# Changes to a minibinder against a CHAT domain-containing protein

The target was a CHAT domain-containing protein from the Microgenomates group.

Target sequence: MNHKSLLITRPFYENPTNYLFWWSELLVKLAKEKGFEISDLKNKKVTRKEVEGRLKKMKPSLVVFNGHGDDNSIYGQDDEMLISIGFNDHLLIDKIIFARSCLSAKNLGKACVKLGTTSYIGYDEDFVFIFDIDYVSKPLLDKTARLFLEPSNQVVRSLLKGNLTSYANNSGKEMFLKNITSLLTSETTKEDSSILRYLVWDMKHQVCLGDQNAKI

Starting minibinder sequence: MPKTMDELLDELSEVFEADRIDAERAADILQQIAAHLGLELDYEAHPLPGGRVRADFTKRRRA

Folding the sequences together gives this model.
């Protein structure tokens, strides 16, 4: 097993995936600073073949998925299926997973843990974030999207620093809490009310399945 | 009987669905949520024009 190794998938083909792409750049930079061996699958390389090859041969200790998902599956570039329950989910055995995708912790994540995935951190409902259309060419400058993507990034940042899986998940939830309290102290608007509800939603549905005390 | 994190988050969602946010109720719920995360969340109210209140939160790690 490689010490301090990361596989990350970053599809790039529409505004939501492009936001996750750029916000995950911060995670890649941190992993490099921490001395991780990194397989950074971007854009056209986010295919099932490339992911399966890296899982089998590199055997990364941490796997971070970005992109679309459903309750049974995680998707890559142009909605190519990467991992699906009962098909290739065994490739995640003995790994710590963060899946920034809708729903996949509901069924896929539970199946993975039953098969021997060390821990699966992700969302058991939709992962929602709001972005400002004026910032789609500069996602890292979008202060609205930051409210959601910084807390979800915090899970991975905590894992990369060597924290336990449950601690990392709670660190993300603490950042959702920080953003909720910050919006309340700045005199909320109607738009802030919608943002507040979605922050509560993501915080509630971010779950850590499997070993609560594992670390990379 | 202490409320679970899920119950508190559901109540907070209801507070944020209202036409006018009840900041004091939100603060009470948030303090209980913070306790579930091992944090102490202090709260201070400041009057604003029109009878509104601004809530200030201070976060610290619980021992």
């Amino acid at each position: 097993m490689n010490h301090k190794s990361l596989l990350i998938t970053r599809p790039f083909y529409e505004n939501p995936t492009n936001y996750l792409f750029w916000w995950s750049e911060l995670l890649v930079k941190l992993a490099k600073e921490k001395g991780f061996e990194i397989s950074d699958l971007k854009n056209k390389k986010v295919t099932r073949k490339e992911v399966e090859g890296r899982l089998k041969k590199m055997k990364p200790s941490l796997v971070v998925f970005n992109g679309h998902g459903d309750d049974n599956s995680i998707y890559g570039q142009d909605d190519e299926m990467l991992i699906s329950i009962g098909f290739n989910d065994h490739l995640l055995i003995d790994k710590i997973i963060f899946a920034r995708s809708c729903l996949s912790a509901k069924n896929l994540g539970k199946a993975c843990v039953k098969l021997g995935t060390t821990s699966y951190i992700g969302y058991d409902e939709d992962f929602v974030f709001i972005f400002d259309i004026d910032y789609v060419s500069k996602p890292l400058l979008d202060k609205t999207a930051r409210l959601f993507l910084e807390p979800s990034n915090q899970v991975v940042r905590s894992l990369l620093k060597g924290n336990l899986t449950s601690y990392a998940n709670n660190s993300g939830k603490e950042m959702f809490l920080k953003n909720i309290t910050s919006l309340l102290t700045s005199e909320t608007t109607k738009e802030d009310s919608s943002i507040l509800r979605y922050l509560v939603w993501d915080m509630k549905h971010q779950v850590c399945l499997g070993d609560q005390n594992a670390k990379i | 009987m202490p409320k679970t994190m899920d119950e508190l988050l559901d109540e907070l969602s209801e507070v944020f669905e209202a036409d006018r946010i009840d900041a004091e109720r939100a603060a009470d719920i948030l303090q209980q949520i913070a306790a579930h995360l091992g944090l102490e969340l202090d709260y201070e109210a400041h009057p604003l024009p029109g009878g509104r209140v601004r809530a200030d939160f201070t976060k610290r790690r619980r021992a």

All structures and binding effects described here were predicted by computation, and none was measured.

## Phenylalanine 16 to isoleucine, aspartate 56 to phenylalanine

In the binder's first helix, Phe16 lay against the target's Ile180, Leu184, Leu196 and Val200, with backbone hydrogen bonds to Ser193 and Arg197. It became isoleucine, while Asp56, on the binder's second strand and without a regular target partner, became phenylalanine. The pair was predicted to be damaging.

Ile16 reached only target Ser193 and Leu196, and binder Phe57 lost target Leu184. New contacts, including a salt bridge from binder Glu17 to target Arg197, did not compensate. The shorter, branched side chain probably covered the hydrophobic patch less well than the ring.

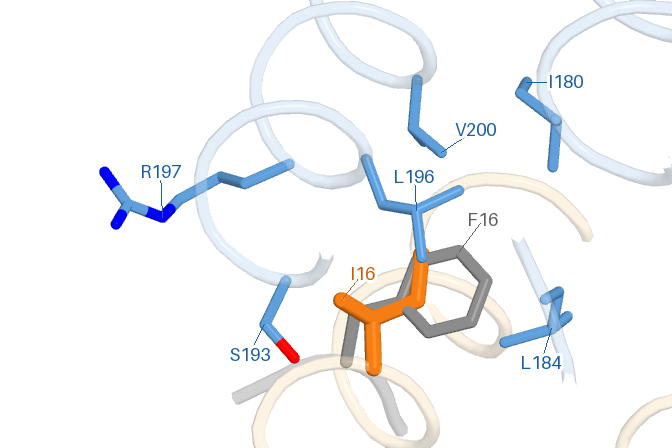
Phenylalanine 16 to isoleucine, with the old side chain in gray, the new one in orange, and target residues including Ile180, Leu184, Leu196 and Val200 in blue. Only one of the repeated predictions is pictured each time, with dashes for its possible hydrogen bonds; the text goes by what most predictions agree on, which may be fewer bonds.

## Phenylalanine 16 to methionine, leucine 39 to isoleucine

This candidate put methionine in place of Phe16 on the same patch, and isoleucine in place of Leu39, a first-strand residue resting on target Glu174. The result was predicted to be severely damaging.

Ile39 kept its partner. Met16 met target Leu196, Arg197 and Val200 but missed Ile180 and Leu184, and binder Leu9 came off target Val200. Methionine is hydrophobic, but its thin, flexible chain may have been a poor substitute for a broad aromatic face.

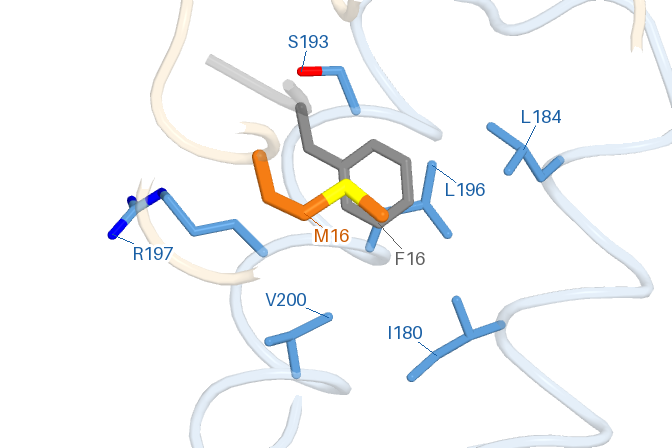
Phenylalanine 16 to methionine, among target Ile180, Leu184, Leu196, Arg197 and Val200.

## Phenylalanine 16 to histidine, leucine 48 to methionine

Histidine replaced Phe16 against the target's aliphatic side chains, and methionine replaced Leu48, which had no lasting target contact from the first strand. Together they were predicted to be highly damaging.

The binder could not be placed reliably, so there were no new contacts to interpret. Histidine keeps a ring, but burying its polar nitrogens among hydrophobic groups would plausibly be costly.

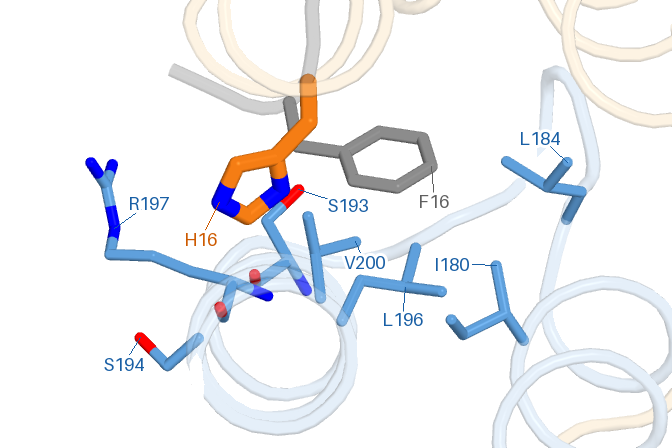
Phenylalanine 16 to histidine, with target residues including Ile180, Leu184, Ser193 and Leu196.

## Leucine 39 to glutamate, phenylalanine 57 to leucine

Both strands were changed: Leu39, beside target Glu174, became glutamate, and Phe57, which covered target Thr181 and Leu184, became leucine. Relative to the baseline, this was predicted to be damaging.

Glu39 brought a negative charge close to target Glu174, which lost its salt bridge to binder Arg61. Leu57 retained target Thr181 but fell short of Leu184. Charge repulsion, reduced packing or both could account for the loss.

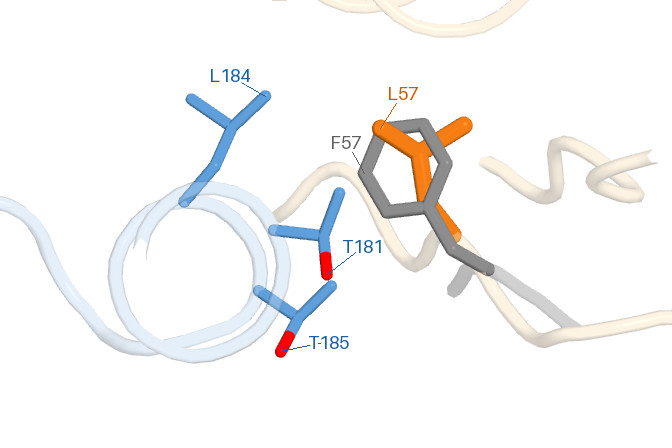
Phenylalanine 57 to leucine, opposite target Thr181, Leu184 and Thr185.

## Leucine 12 to phenylalanine, alanine 34 to phenylalanine

Leu12, in the first helix, sat against target Val200, and Ala34, in the second, just grazed target Leu177. Making both phenylalanine was predicted to be severely damaging.

No dependable bound arrangement emerged. The rings may have crowded the interface or the binder's own core, but neither change could be blamed individually.

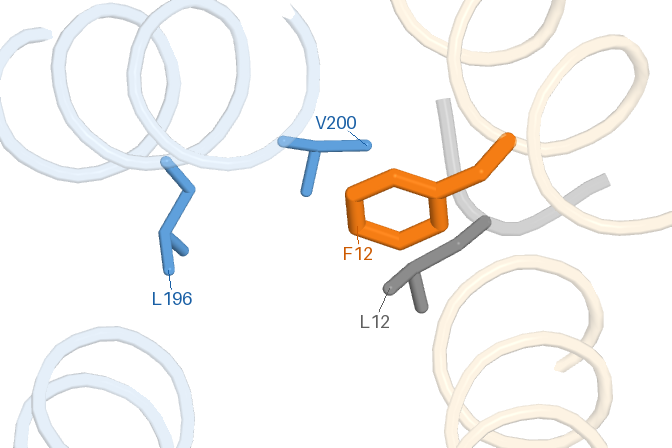
Leucine 12 to phenylalanine, near target Leu196 and Val200.

## Phenylalanine 16 to tryptophan, leucine 30 to isoleucine

Here Phe16 was enlarged to tryptophan over the hydrophobic patch, and Leu30, which reached target Ile180 from the second helix, became isoleucine. The prediction was that this would be very damaging.

The binder's position was uncertain, so contacts offered no explanation. The larger ring might have matched the patch poorly, and isoleucine, which branches close to the backbone, is generally less comfortable in a helix than leucine.

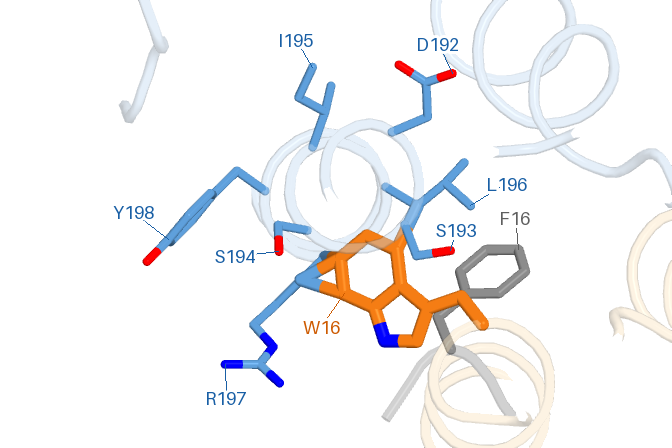
Phenylalanine 16 to tryptophan, beside the target segment from Asp192 to Tyr198.

## Leucine 9 to phenylalanine, leucine 12 to histidine

Leu9 nestled against target Val200, Met203 and Lys204, and Leu12 shared Val200 from one turn along the binder helix. Changing them to phenylalanine and histidine, respectively, was predicted to be strongly damaging.

This candidate also lacked a trustworthy model of the complex. Extra bulk at one position and polarity at the other could each have disturbed the close aliphatic packing around target Val200.

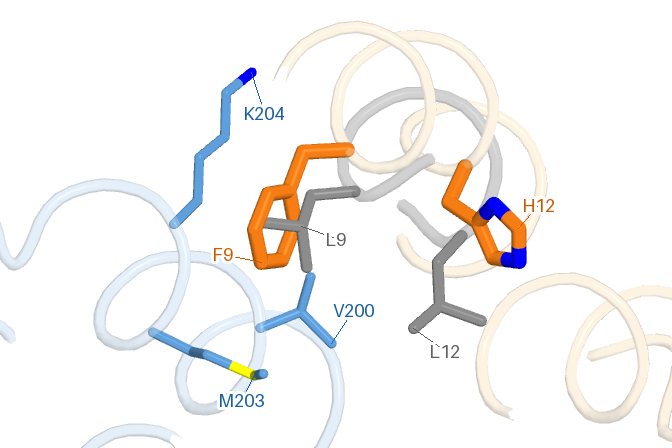
Leucine 9 to phenylalanine and leucine 12 to histidine, with target Val200, Met203 and Lys204.

## Glutamate 17 to alanine, aspartate 56 to lysine

Glu17, in the first helix, leaned on target Arg197 and was trimmed to alanine. Asp56, with no persistent target contact, became lysine. The combination was predicted to be advantageous, and both changes entered the baseline.

Ala17 still touched target Arg197, Lys56 found no stable partner, and binder Phe16 lost its backbone hydrogen bond to that arginine. These contacts did not explain the gain. Alanine's preference for helices or the binder's reduced negative charge might have helped, but the changes were never separated.

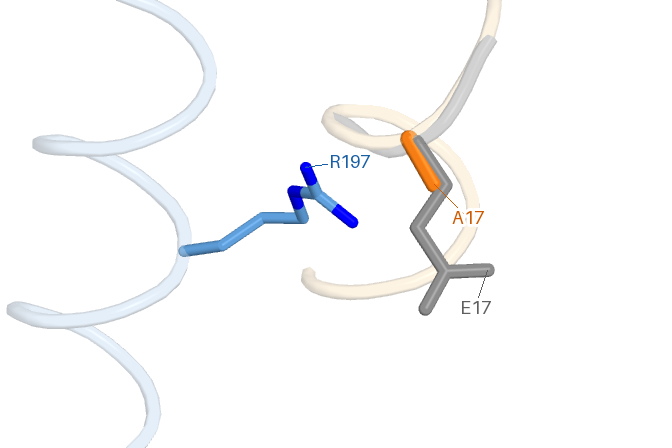
Glutamate 17 to alanine, next to target Arg197.

## Phenylalanine 16 to valine, phenylalanine 57 to isoleucine

In the new baseline, Phe16 contacted target Ile180, Leu184, Leu196, Arg197 and Val200, while Phe57 lay on target Thr181 and Leu184. They became valine and isoleucine, respectively, which was predicted to be severely damaging.

Val16 kept only target Leu196 and Arg197, and Ile57 only Thr181. Binder Asp6 and Leu9 also lost target Lys204 and Val200, respectively. The smaller side chains probably left hydrophobic surface poorly covered, and gains elsewhere, such as a salt bridge from binder Lys59 to target Glu174, were insufficient.

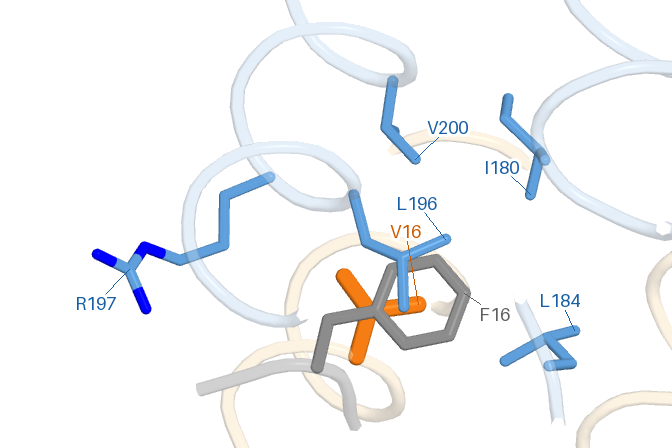
Phenylalanine 16 to valine, among target Ile180, Leu184, Leu196, Arg197 and Val200.

## Alanine 55 to leucine, arginine 62 to alanine

Ala55, on the second strand, only brushed target Leu184 and Thr185, and Arg62, in the binder's tail, had no regular partner. Leucine at 55 with alanine at 62 was predicted to be advantageous, so this candidate became the baseline.

Leu55 settled against target Leu184, binder Leu30 picked up target Leu177, and Ala62 stayed unengaged. Filling spare room beside a target leucine was the likeliest explanation, although removing the arginine may also have contributed.

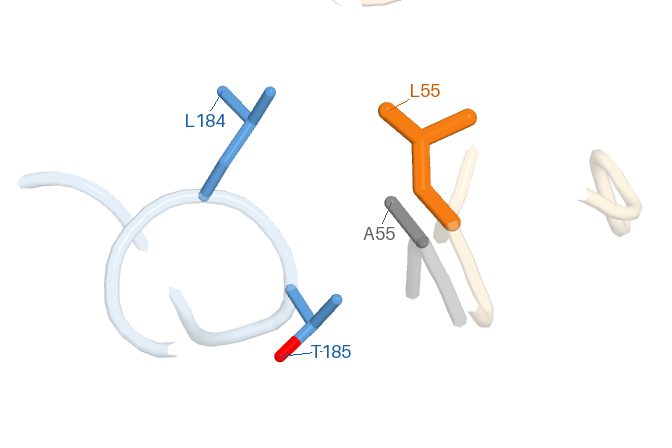
Alanine 55 to leucine, beside target Leu184 and Thr185.

## Arginine 54 to leucine, phenylalanine 57 to histidine

On the same strand, Arg54 skimmed target Thr185, and Phe57 now spanned target Thr181, Leu184 and Thr185. They were changed to leucine and histidine, respectively. The effect was predicted to be highly damaging.

Although Leu54 made fuller contact with target Thr185, His57 held no consistent contact. Binder Leu30 shifted from target Leu177 and Ile180 to Thr181, and binder Arg61 lost its salt bridge. A smaller, polar ring seemingly could not keep the strand seated on the target helix.

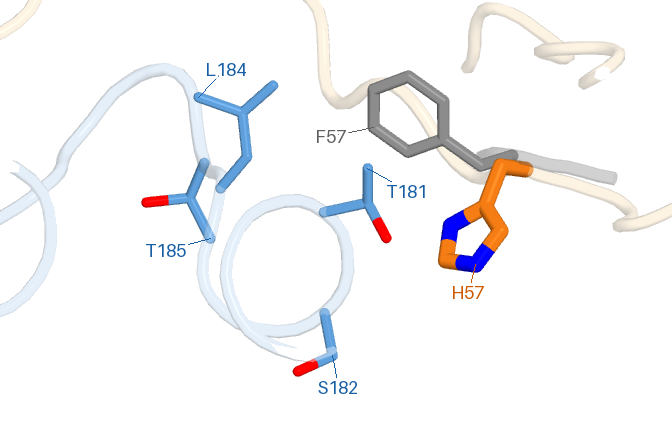
Phenylalanine 57 to histidine, with target Thr181, Ser182, Leu184 and Thr185.

## Aspartate 28 to glutamate, glutamine 32 to glutamate

Neither Asp28 nor Gln32, in the binder's second helix, engaged the target steadily. Turning both into glutamate was predicted to be tolerated, with essentially no difference, and the baseline was kept.

The glutamates were equally unengaged, presumably facing solvent, where extra length or charge is easily accommodated.

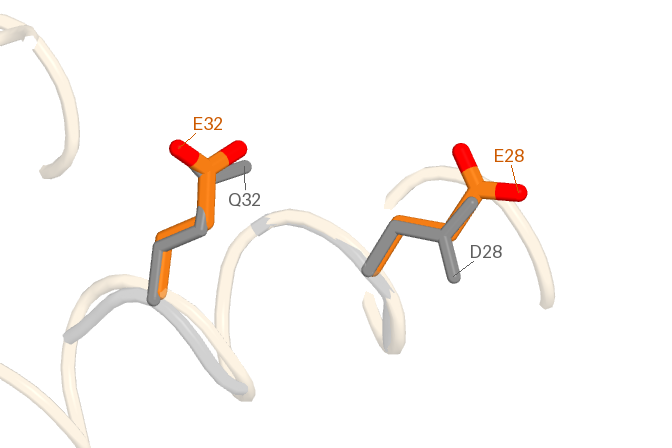
Aspartate 28 to glutamate and glutamine 32 to glutamate, with no target residue near enough to draw.

## Methionine 5 to glutamine, histidine 46 to phenylalanine

Met5, early in the first helix, made glancing contact with target Met203 and became glutamine. His46, on the first strand and without a settled target partner, became phenylalanine. These changes were predicted to be tolerated but neutral, and were not carried forward.

Gln5 formed a hydrogen bond to target Lys173, while Phe46 gained no contact. The new bond may simply have replaced bonds that both groups would otherwise make with water.

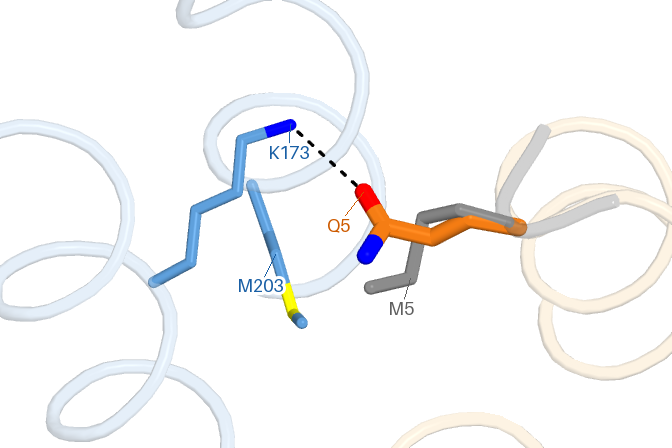
Methionine 5 to glutamine, near target Lys173 and Met203.

## Phenylalanine 16 to tryptophan, alanine 26 to valine

By now Phe16 touched target Ile180, Leu196, Arg197 and Val200, with a backbone hydrogen bond to Ser193. It became tryptophan, and second-helix Ala26, at the fringe of target Leu184, became valine. This pairing was predicted to be severely damaging.

Trp16 lay on target Leu184, Leu196 and Arg197, with the backbone hydrogen bond now going to Arg197, but gave up Ile180 and Val200. Binder Leu9 also lost target Val200, and Val26 remained marginal. The larger ring appeared to sit differently on the patch, suggesting that shape mattered as well as hydrophobicity.

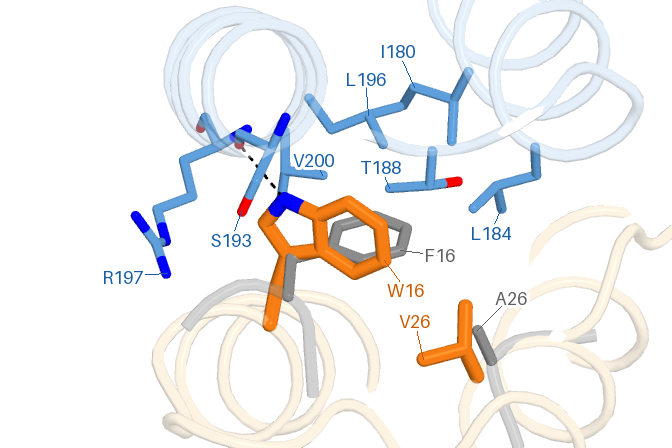
Phenylalanine 16 to tryptophan and alanine 26 to valine, with target residues including Ile180, Leu184, Leu196, Arg197 and Val200.

## Alanine 17 to methionine, leucine 37 to proline

Ala17, only lightly touching target Arg197 in this baseline, became methionine. Leu37, which met target Asn170, Lys173 and Glu174 from the second helix, became proline. The candidate's changes were predicted to be very damaging.

Met17 lay along target Arg197, but Pro37 kept none of the leucine's contacts. Despite some new interactions, binder Leu30 lost target Ile180, and binder Leu55 and Phe57 both left target Leu184. Proline cannot donate a helical backbone hydrogen bond, so it probably distorted the helix and shifted neighboring packing, though a role for methionine was not excluded.

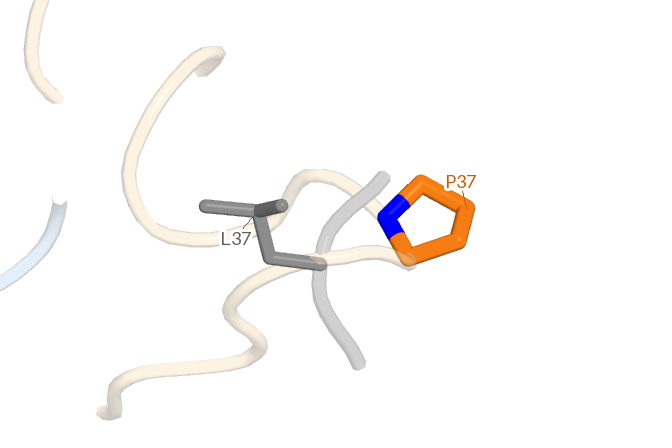
Leucine 37 to proline, with the old binder overlaid on the new pose and no target residue near enough to draw.

## The resulting design and the target's preferences

The best design combined glutamate 17 to alanine, alanine 55 to leucine, aspartate 56 to lysine and arginine 62 to alanine. Together these were predicted to be strongly advantageous over the start, with a confidently modelled interface.

Final sequence: MPKTMDELLDELSEVFAADRIDAERAADILQQIAAHLGLELDYEAHPLPGGRVRLKFTKRRAA

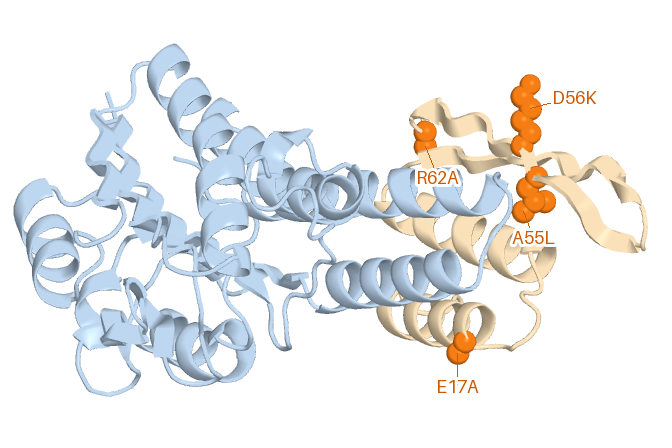
The final complex, with the target in pale blue, the binder in pale orange and the side chains that differ from the start as orange spheres.

The predictions favored closely fitted hydrophobic side chains over the target's helices. Phenylalanine was preferred at binder position 16, against target Ile180, Leu196, Arg197 and Val200, and at position 57, against target Thr181, Leu184 and Thr185. Every candidate replacing either ring fared worse, although each carried a second change. Binder leucines surrounded them: 9 and 12 at target Val200, 30 at Leu177 and Ile180, 37 at Asn170, Lys173 and Glu174, and 55 at Leu184.

At the edges, the favored design paired binder Asp10 with target Lys204 and binder Arg61 with target Glu174, keeping the uncharged binder Leu39 beside that glutamate. Alanine sufficed at binder position 17. The predictions argued against smaller, larger or more polar replacements at binder position 16, smaller or polar ones at 57, rings at 9, 12 and 34, an acid at 39, and proline at 37.